The target is a 2'-5' RNA ligase family protein from Nitrosopumilaceae.

Target sequence: MIKPYLIEIRMMGEPKHTARQLIYDIHKKFRVHGAVKHRPVPHMSLFGPFRCHSLREVIHTIGEVGSEFSELEYDIDGFDYFELKKKFLFITTSSRKNVIYLKIKPSKELKEFRHTLAKKLLKITDSVNFDQDSKDKFKFHATIAMKDIHHKFDEIWDYLQNYDIKTNGMCYRITLLNQGKIMYEYELPTKRLLNRQQSLRRRPRRRITRK

Starting minibinder: SAEDAENLRRAAALHDELFRKYDRGELTKEELARILREVADHFARAGEDEGARRLRLVADLAAGDDDPGLFMTYRQSGVSVMEEYIDKIARRLS

All structures and effects on binding described here are computed estimates, not measurements.

## Candidate 1

Judge p.His15Asp/p.Arg54Ile against the starting binder, our template: does predicted binding drop?

Prediction: Yes, it drops sharply. In the template, binder His15 rests against target Lys86, and binder Arg54 against target Phe130. The candidate cannot be placed reliably on the target, so its contacts offer no explanation. Neither change is kept.

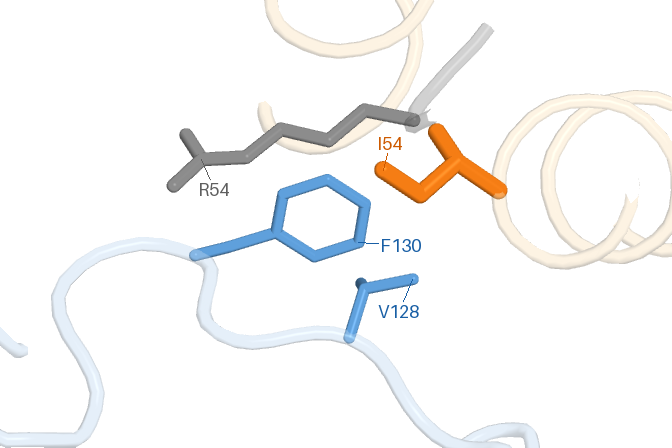
The p.Arg54Ile change, with the old side chain in gray, the new one in orange, and target Val128 and Phe130 in blue. These views use one predicted model apiece and draw its polar contacts as dashes; some don't hold up in repeat predictions, and the text doesn't count them.

## Candidate 2

Imagine a binder that differs from the template only by p.Leu61Lys/p.Tyr74Met. How would its modelled affinity compare?

Prediction: Much lower, so the template stays. Binder Leu61 originally meets target Arg51 and Ser127, while binder Tyr74 covers target Pro49 and Val128. No trustworthy pose emerges for the candidate. A positive lysine beside arginine and the loss of an aromatic ring are both plausible causes.

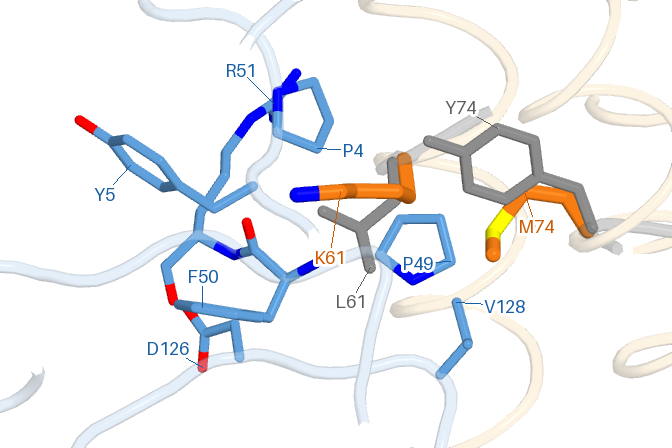
The p.Leu61Lys/p.Tyr74Met variant laid onto the template's pose, near target Pro49, Arg51 and Val128.

## Candidate 3

Is p.Pro68Asp/p.Met72Thr bad news for predicted binding?

Prediction: Yes, it is bad news, and the pair is dropped. Binder Met72 touches target Asn98, Met146 and Lys147, but the shorter threonine misses Asn98. Binder Pro68 grazes target Lys147, whereas aspartate finds no steady partner. The binder also shifts, and its first helix loses packing against target Leu84 and Lys86, which may explain the decline.

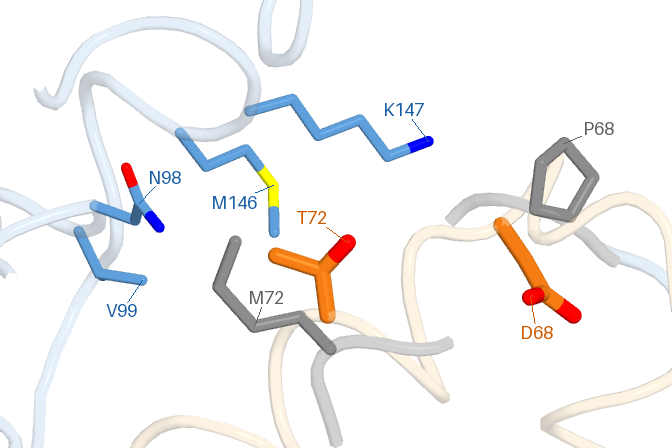
The p.Pro68Asp/p.Met72Thr changes beside target Asn98, Met146 and Lys147.

## Candidate 4

Judge the p.Glu83Asn variant: does computed binding drop?

Prediction: No, it climbs a long way, and this becomes the template. Glu83, on the binder's fourth helix, lies against target Lys87. Asparagine keeps that contact and adds hydrogen bonds to the backbone of target Lys85 and Lys87. Its amide can both donate and accept hydrogen bonds, which probably suits this strand better than a carboxylate that only accepts.

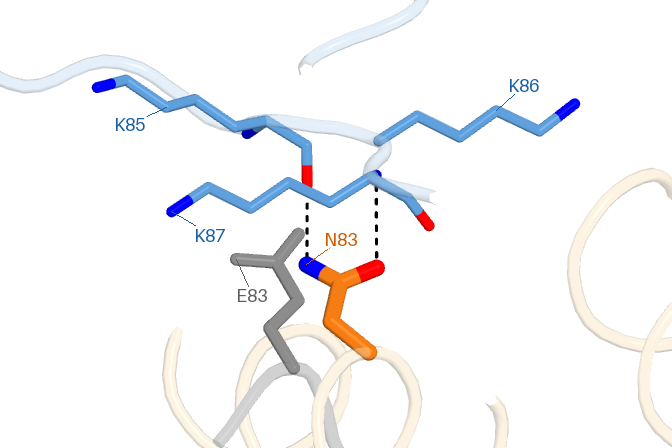
The p.Glu83Asn change alongside target Lys85, Lys86 and Lys87.

## Candidate 5

Suppose the new template acquires p.Leu57Met/p.Asp65Gly. How would its expected affinity compare?

Prediction: Lower, so neither change is kept. At binder position 57, methionine retains target Asp126 and Phe130 but trades Arg51 for Ser127. In the binder's loop, glycine gives up Asp65's hydrogen bond to target Gln179 and most of its contact with target Pro4. Binder Asp66 also loses its backbone bond to that glutamine, suggesting a loosened loop.

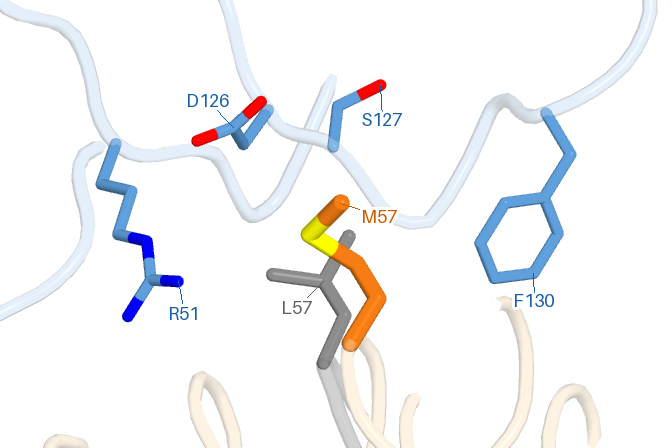
The p.Leu57Met change among target Arg51, Asp126, Ser127 and Phe130.

## Candidate 6

Would p.Leu61Trp/p.Asp67Asn be bad news for modelled binding?

Prediction: No, neither good nor bad, and the template stands. Binder Leu61 contacts target Phe50 and Arg51, and tryptophan extends that footprint to Pro4, Pro49 and Asp126 through Val128. However, binder Asp60 loses its salt bridge to target Arg51, perhaps offsetting the added packing. Binder position 67 loses only faint contacts.

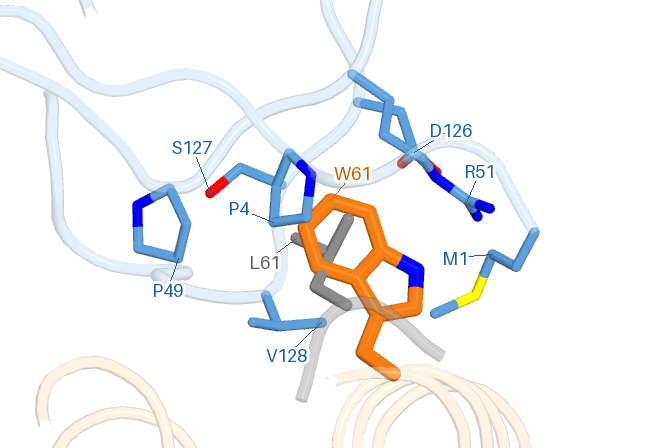
The p.Leu61Trp change with target Pro4, Pro49, Arg51 and Val128.

## Candidate 7

Judge the p.Arg91Lys variant: does predicted binding fall?

Prediction: No, it holds steady, and the template is unchanged. Binder Arg91 leans on target Phe90, which lysine only brushes. The positive charge is preserved, and the lost packing appears to matter little.

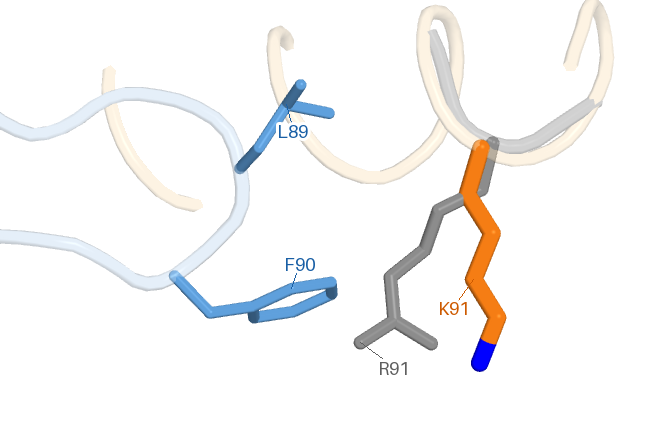
The p.Arg91Lys change near target Leu89 and Phe90.

## Candidate 8

Picture the template with p.Tyr22Ile/p.Leu70Met. Where would its computed affinity stand?

Prediction: Roughly unchanged, so the pair is not adopted. Binder Tyr22 touches target Leu84, Arg96 and His150, hydrogen bonding to the histidine, while isoleucine merely skims the first two. Binder Met70 preserves leucine's nonpolar contacts with target Leu6 and Pro49. The contacts do not explain why losing the tyrosine costs so little.

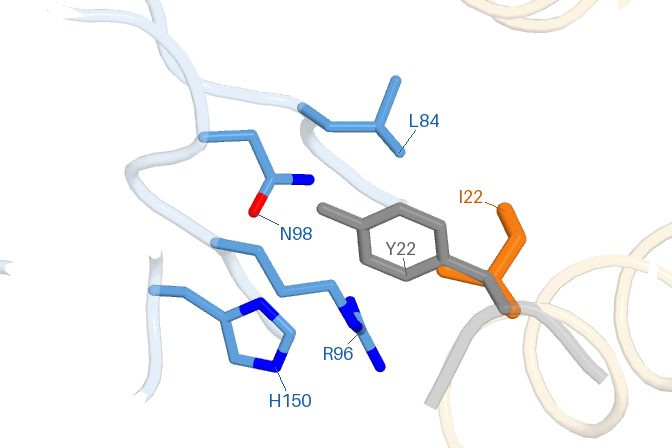
The p.Tyr22Ile change beside target Leu84, Arg96 and His150.

## Candidate 9

Is p.Asp65Ile/p.Ser77Tyr bad news for expected binding?

Prediction: Yes, very bad news, and both changes are discarded. Binder Ile65 cannot make aspartate's hydrogen bond to target Gln179. Binder Ser77 hardly reaches the target, whereas tyrosine bonds to the backbone of target Gly48 and presses on Pro49 and Val128. Meanwhile, binder Tyr74 loses target Val128 and binder Arg75 loses target Leu84, so the new bulk may disturb neighboring packing.

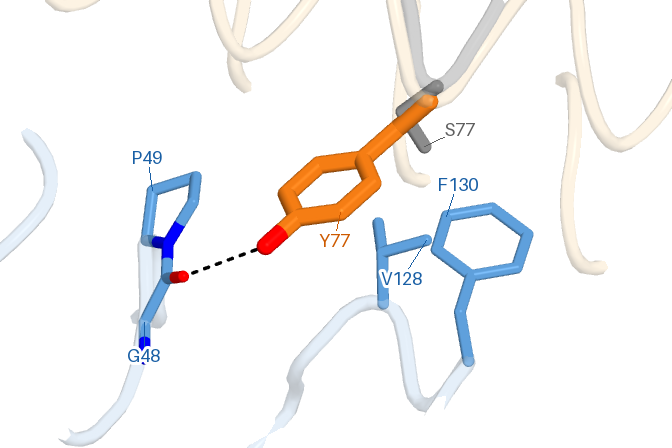
The p.Ser77Tyr change with target Gly48, Pro49, Val128 and Phe130.

## Candidate 10

Judge the p.Leu61Glu/p.Arg91Asn variant: does modelled binding drop?

Prediction: Yes, it drops, and the template stays. Binder Glu61 loses leucine's contact with target Phe50 and forms a salt bridge to target Arg51. Binder Asp60 loses its own bridge to that arginine, so nonpolar packing may be sacrificed for no net gain in charge pairing. Binder Asn91 also retains little of arginine's contact with target Phe90.

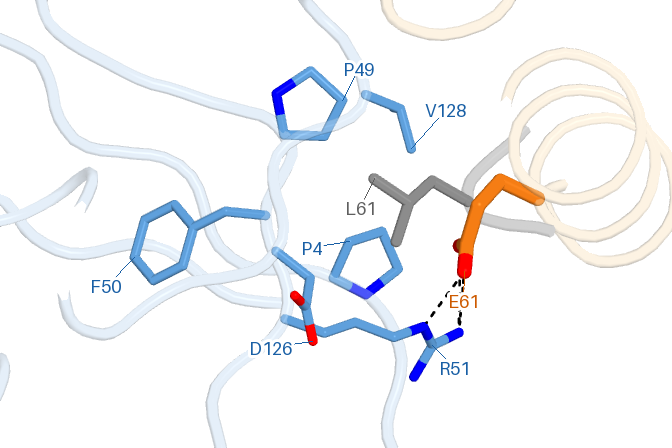
The p.Leu61Glu change near target Phe50, Arg51 and Val128.

## Candidate 11

Imagine adding only p.Leu70Phe/p.Ser77Met to the template. How would predicted affinity compare?

Prediction: Far lower, so neither is retained. Binder Phe70 keeps target Leu6 but loses Pro49. Binder Met77 packs against target Pro49, Val128 and Phe130, while binder Leu57 and Val58 lose that phenylalanine. As with tyrosine, a large replacement for Ser77 may crowd its neighbors, though its effect is not isolated.

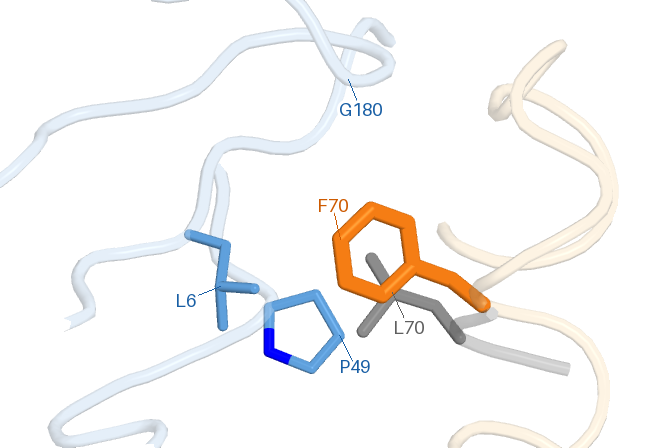
The p.Leu70Phe change beside target Leu6, Pro49 and Gly180.

## Candidate 12

Does p.Gly64Ala/p.Asp87Ser spell bad news for computed binding?

Prediction: No, it is good news, and both changes enter the template. Binder Gly64 only grazes the target's N-terminus, whereas alanine packs against target Met1 and makes a backbone hydrogen bond to Lys3. Binder Asp87 bonds to the backbone of target Leu89, and serine bonds to those of both Leu89 and Phe90. A closer fit at either site could account for the gain.

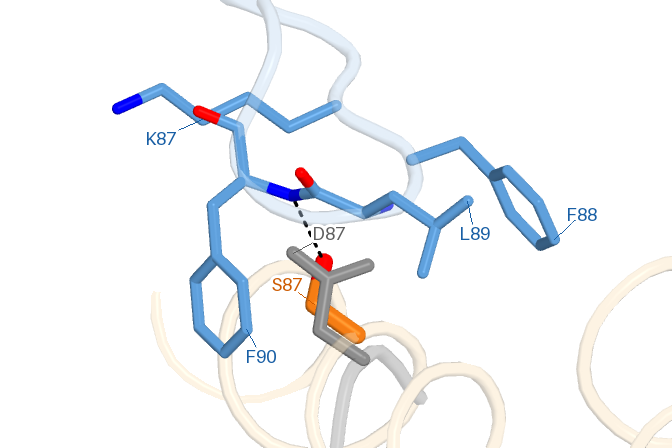
The p.Asp87Ser change alongside target Phe88, Leu89 and Phe90.

## Candidate 13

Judge p.Leu61Met/p.Met72Asp against this template: does expected binding drop?

Prediction: No, it holds steady, and the template remains. Binder Met61 keeps leucine's partners and adds target Pro49. Binder Asp72 exchanges methionine's packing against target Val99 and Met146 for a hydrogen bond to the backbone of target Lys147. The gains and losses may roughly cancel.

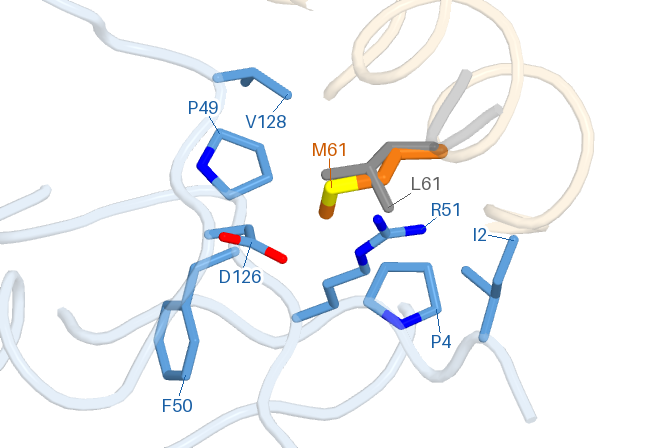
The p.Leu61Met change among target Pro4, Pro49, Phe50, Arg51 and Val128.

## Candidate 14

Suppose the only difference from the template is p.Asp16Glu/p.Ser87Asp. How would modelled affinity compare?

Prediction: Comparable, so the pair is not carried forward. Binder Glu16 preserves the salt bridge to target Lys86 and adds packing there. The restored binder Asp87 bonds to the backbone of target Leu89 and Phe90, as serine does. This hints that binder Ala64 matters more in candidate 12, although Glu16 could be masking a loss.

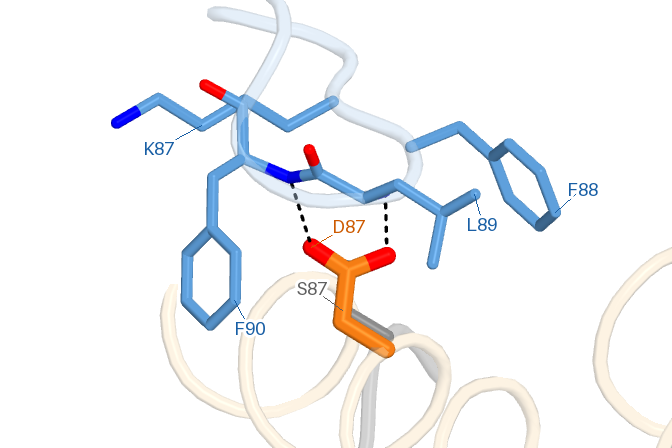
The p.Ser87Asp change next to target Phe88, Leu89 and Phe90.

## Candidate 15

Is p.Arg75Val/p.Gln76Tyr bad news for predicted binding?

Prediction: No, it is good news, and this becomes the template. Binder Val75 touches target Leu84, as arginine does. Binder Gln76 scarcely meets the target, but tyrosine lies across target Phe82, Glu83, Leu84, Asn98 and Val99. It also hydrogen bonds to Asn98 and the backbone of Phe82 and Leu84. A broad ring with a polar tip seems well suited to these strands, though the gain belongs to the pair.

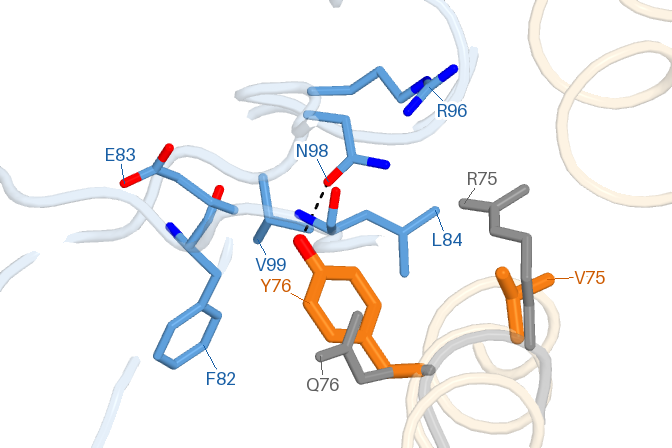
The p.Arg75Val/p.Gln76Tyr changes with target Phe82, Glu83, Leu84, Asn98 and Val99.

## Candidate 16

Judge the p.Phe19Gln/p.Leu61Gly variant: does computed binding fall?

Prediction: Yes, it falls steeply, and the template stays. Binder Phe19 covers target Leu84, Lys85, Lys86 and Arg96, of which glutamine keeps only Arg96. Binder Gly61 forfeits nearly all of leucine's packing against target Pro4, Phe50, Arg51 and Val128. The binder shifts, probably because two separate helices lose hydrophobic support at once.

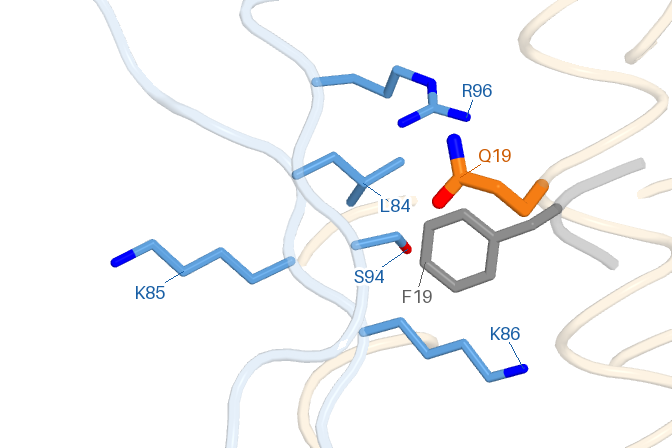
The p.Phe19Gln change beside target Leu84, Lys85, Lys86 and Arg96.

## Candidate 17

Imagine the template carrying p.Arg54Ala/p.Val81Ile. How would its expected affinity compare?

Prediction: About the same, so neither change is adopted. Binder Arg54 and Val81 both contact target Phe130. Isoleucine maintains its contact, alanine barely reaches the ring, and binder Leu57 and Val58 lose it. The larger isoleucine may compensate, but the contacts leave this unsettled.

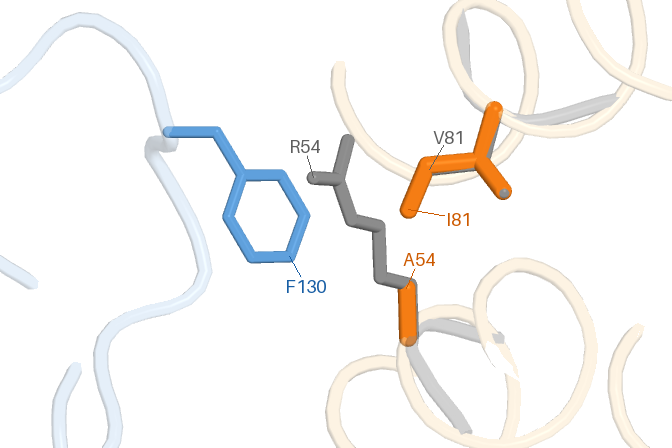
The p.Arg54Ala/p.Val81Ile changes around target Phe130.

## What this target wants

The best design overall is candidate 15, which carries p.Gly64Ala/p.Arg75Val/p.Gln76Tyr/p.Glu83Asn/p.Asp87Ser. It is predicted to bind far better than the start, with a confidently modelled interface.

Final sequence: SAEDAENLRRAAALHDELFRKYDRGELTKEELARILREVADHFARAGEDEGARRLRLVADLAAADDDPGLFMTYVYSGVSVMNEYISKIARRLS

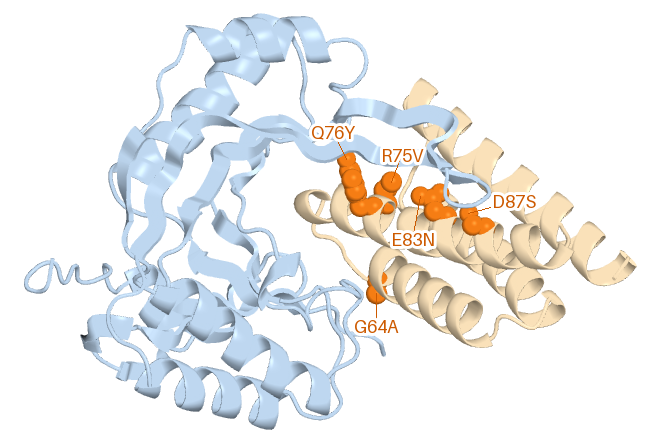
The whole final complex, with the target pale blue, the binder pale orange and side chains that differ from the start as orange spheres.

The predictions favor hydrogen bonds from the binder's fourth helix to the target's backbone between Phe82 and Phe90. Binder Asn83 is the clearest case, since it brings a large gain alone. Binder Tyr76 is favored together with Val75, and Ala64 together with Ser87, although aspartate also appears acceptable at 87.

They also favor keeping hydrophobic support, with binder Phe19 over target Leu84 through Lys86, and binder Leu70 and Tyr74 against target Pro49. At binder position 61, leucine, methionine and tryptophan are all tolerated, whereas every candidate with lysine, glutamate or glycine there fares worse.

Besides charge or glycine at 61, the predictions argue against bulky replacements for binder Ser77 and against losing the loop's Asp65. These warnings come from paired changes, so each remains an inference. Extra contacts alone do not ensure better predicted binding: a larger side chain can touch more of the target while its neighbors lose their hold.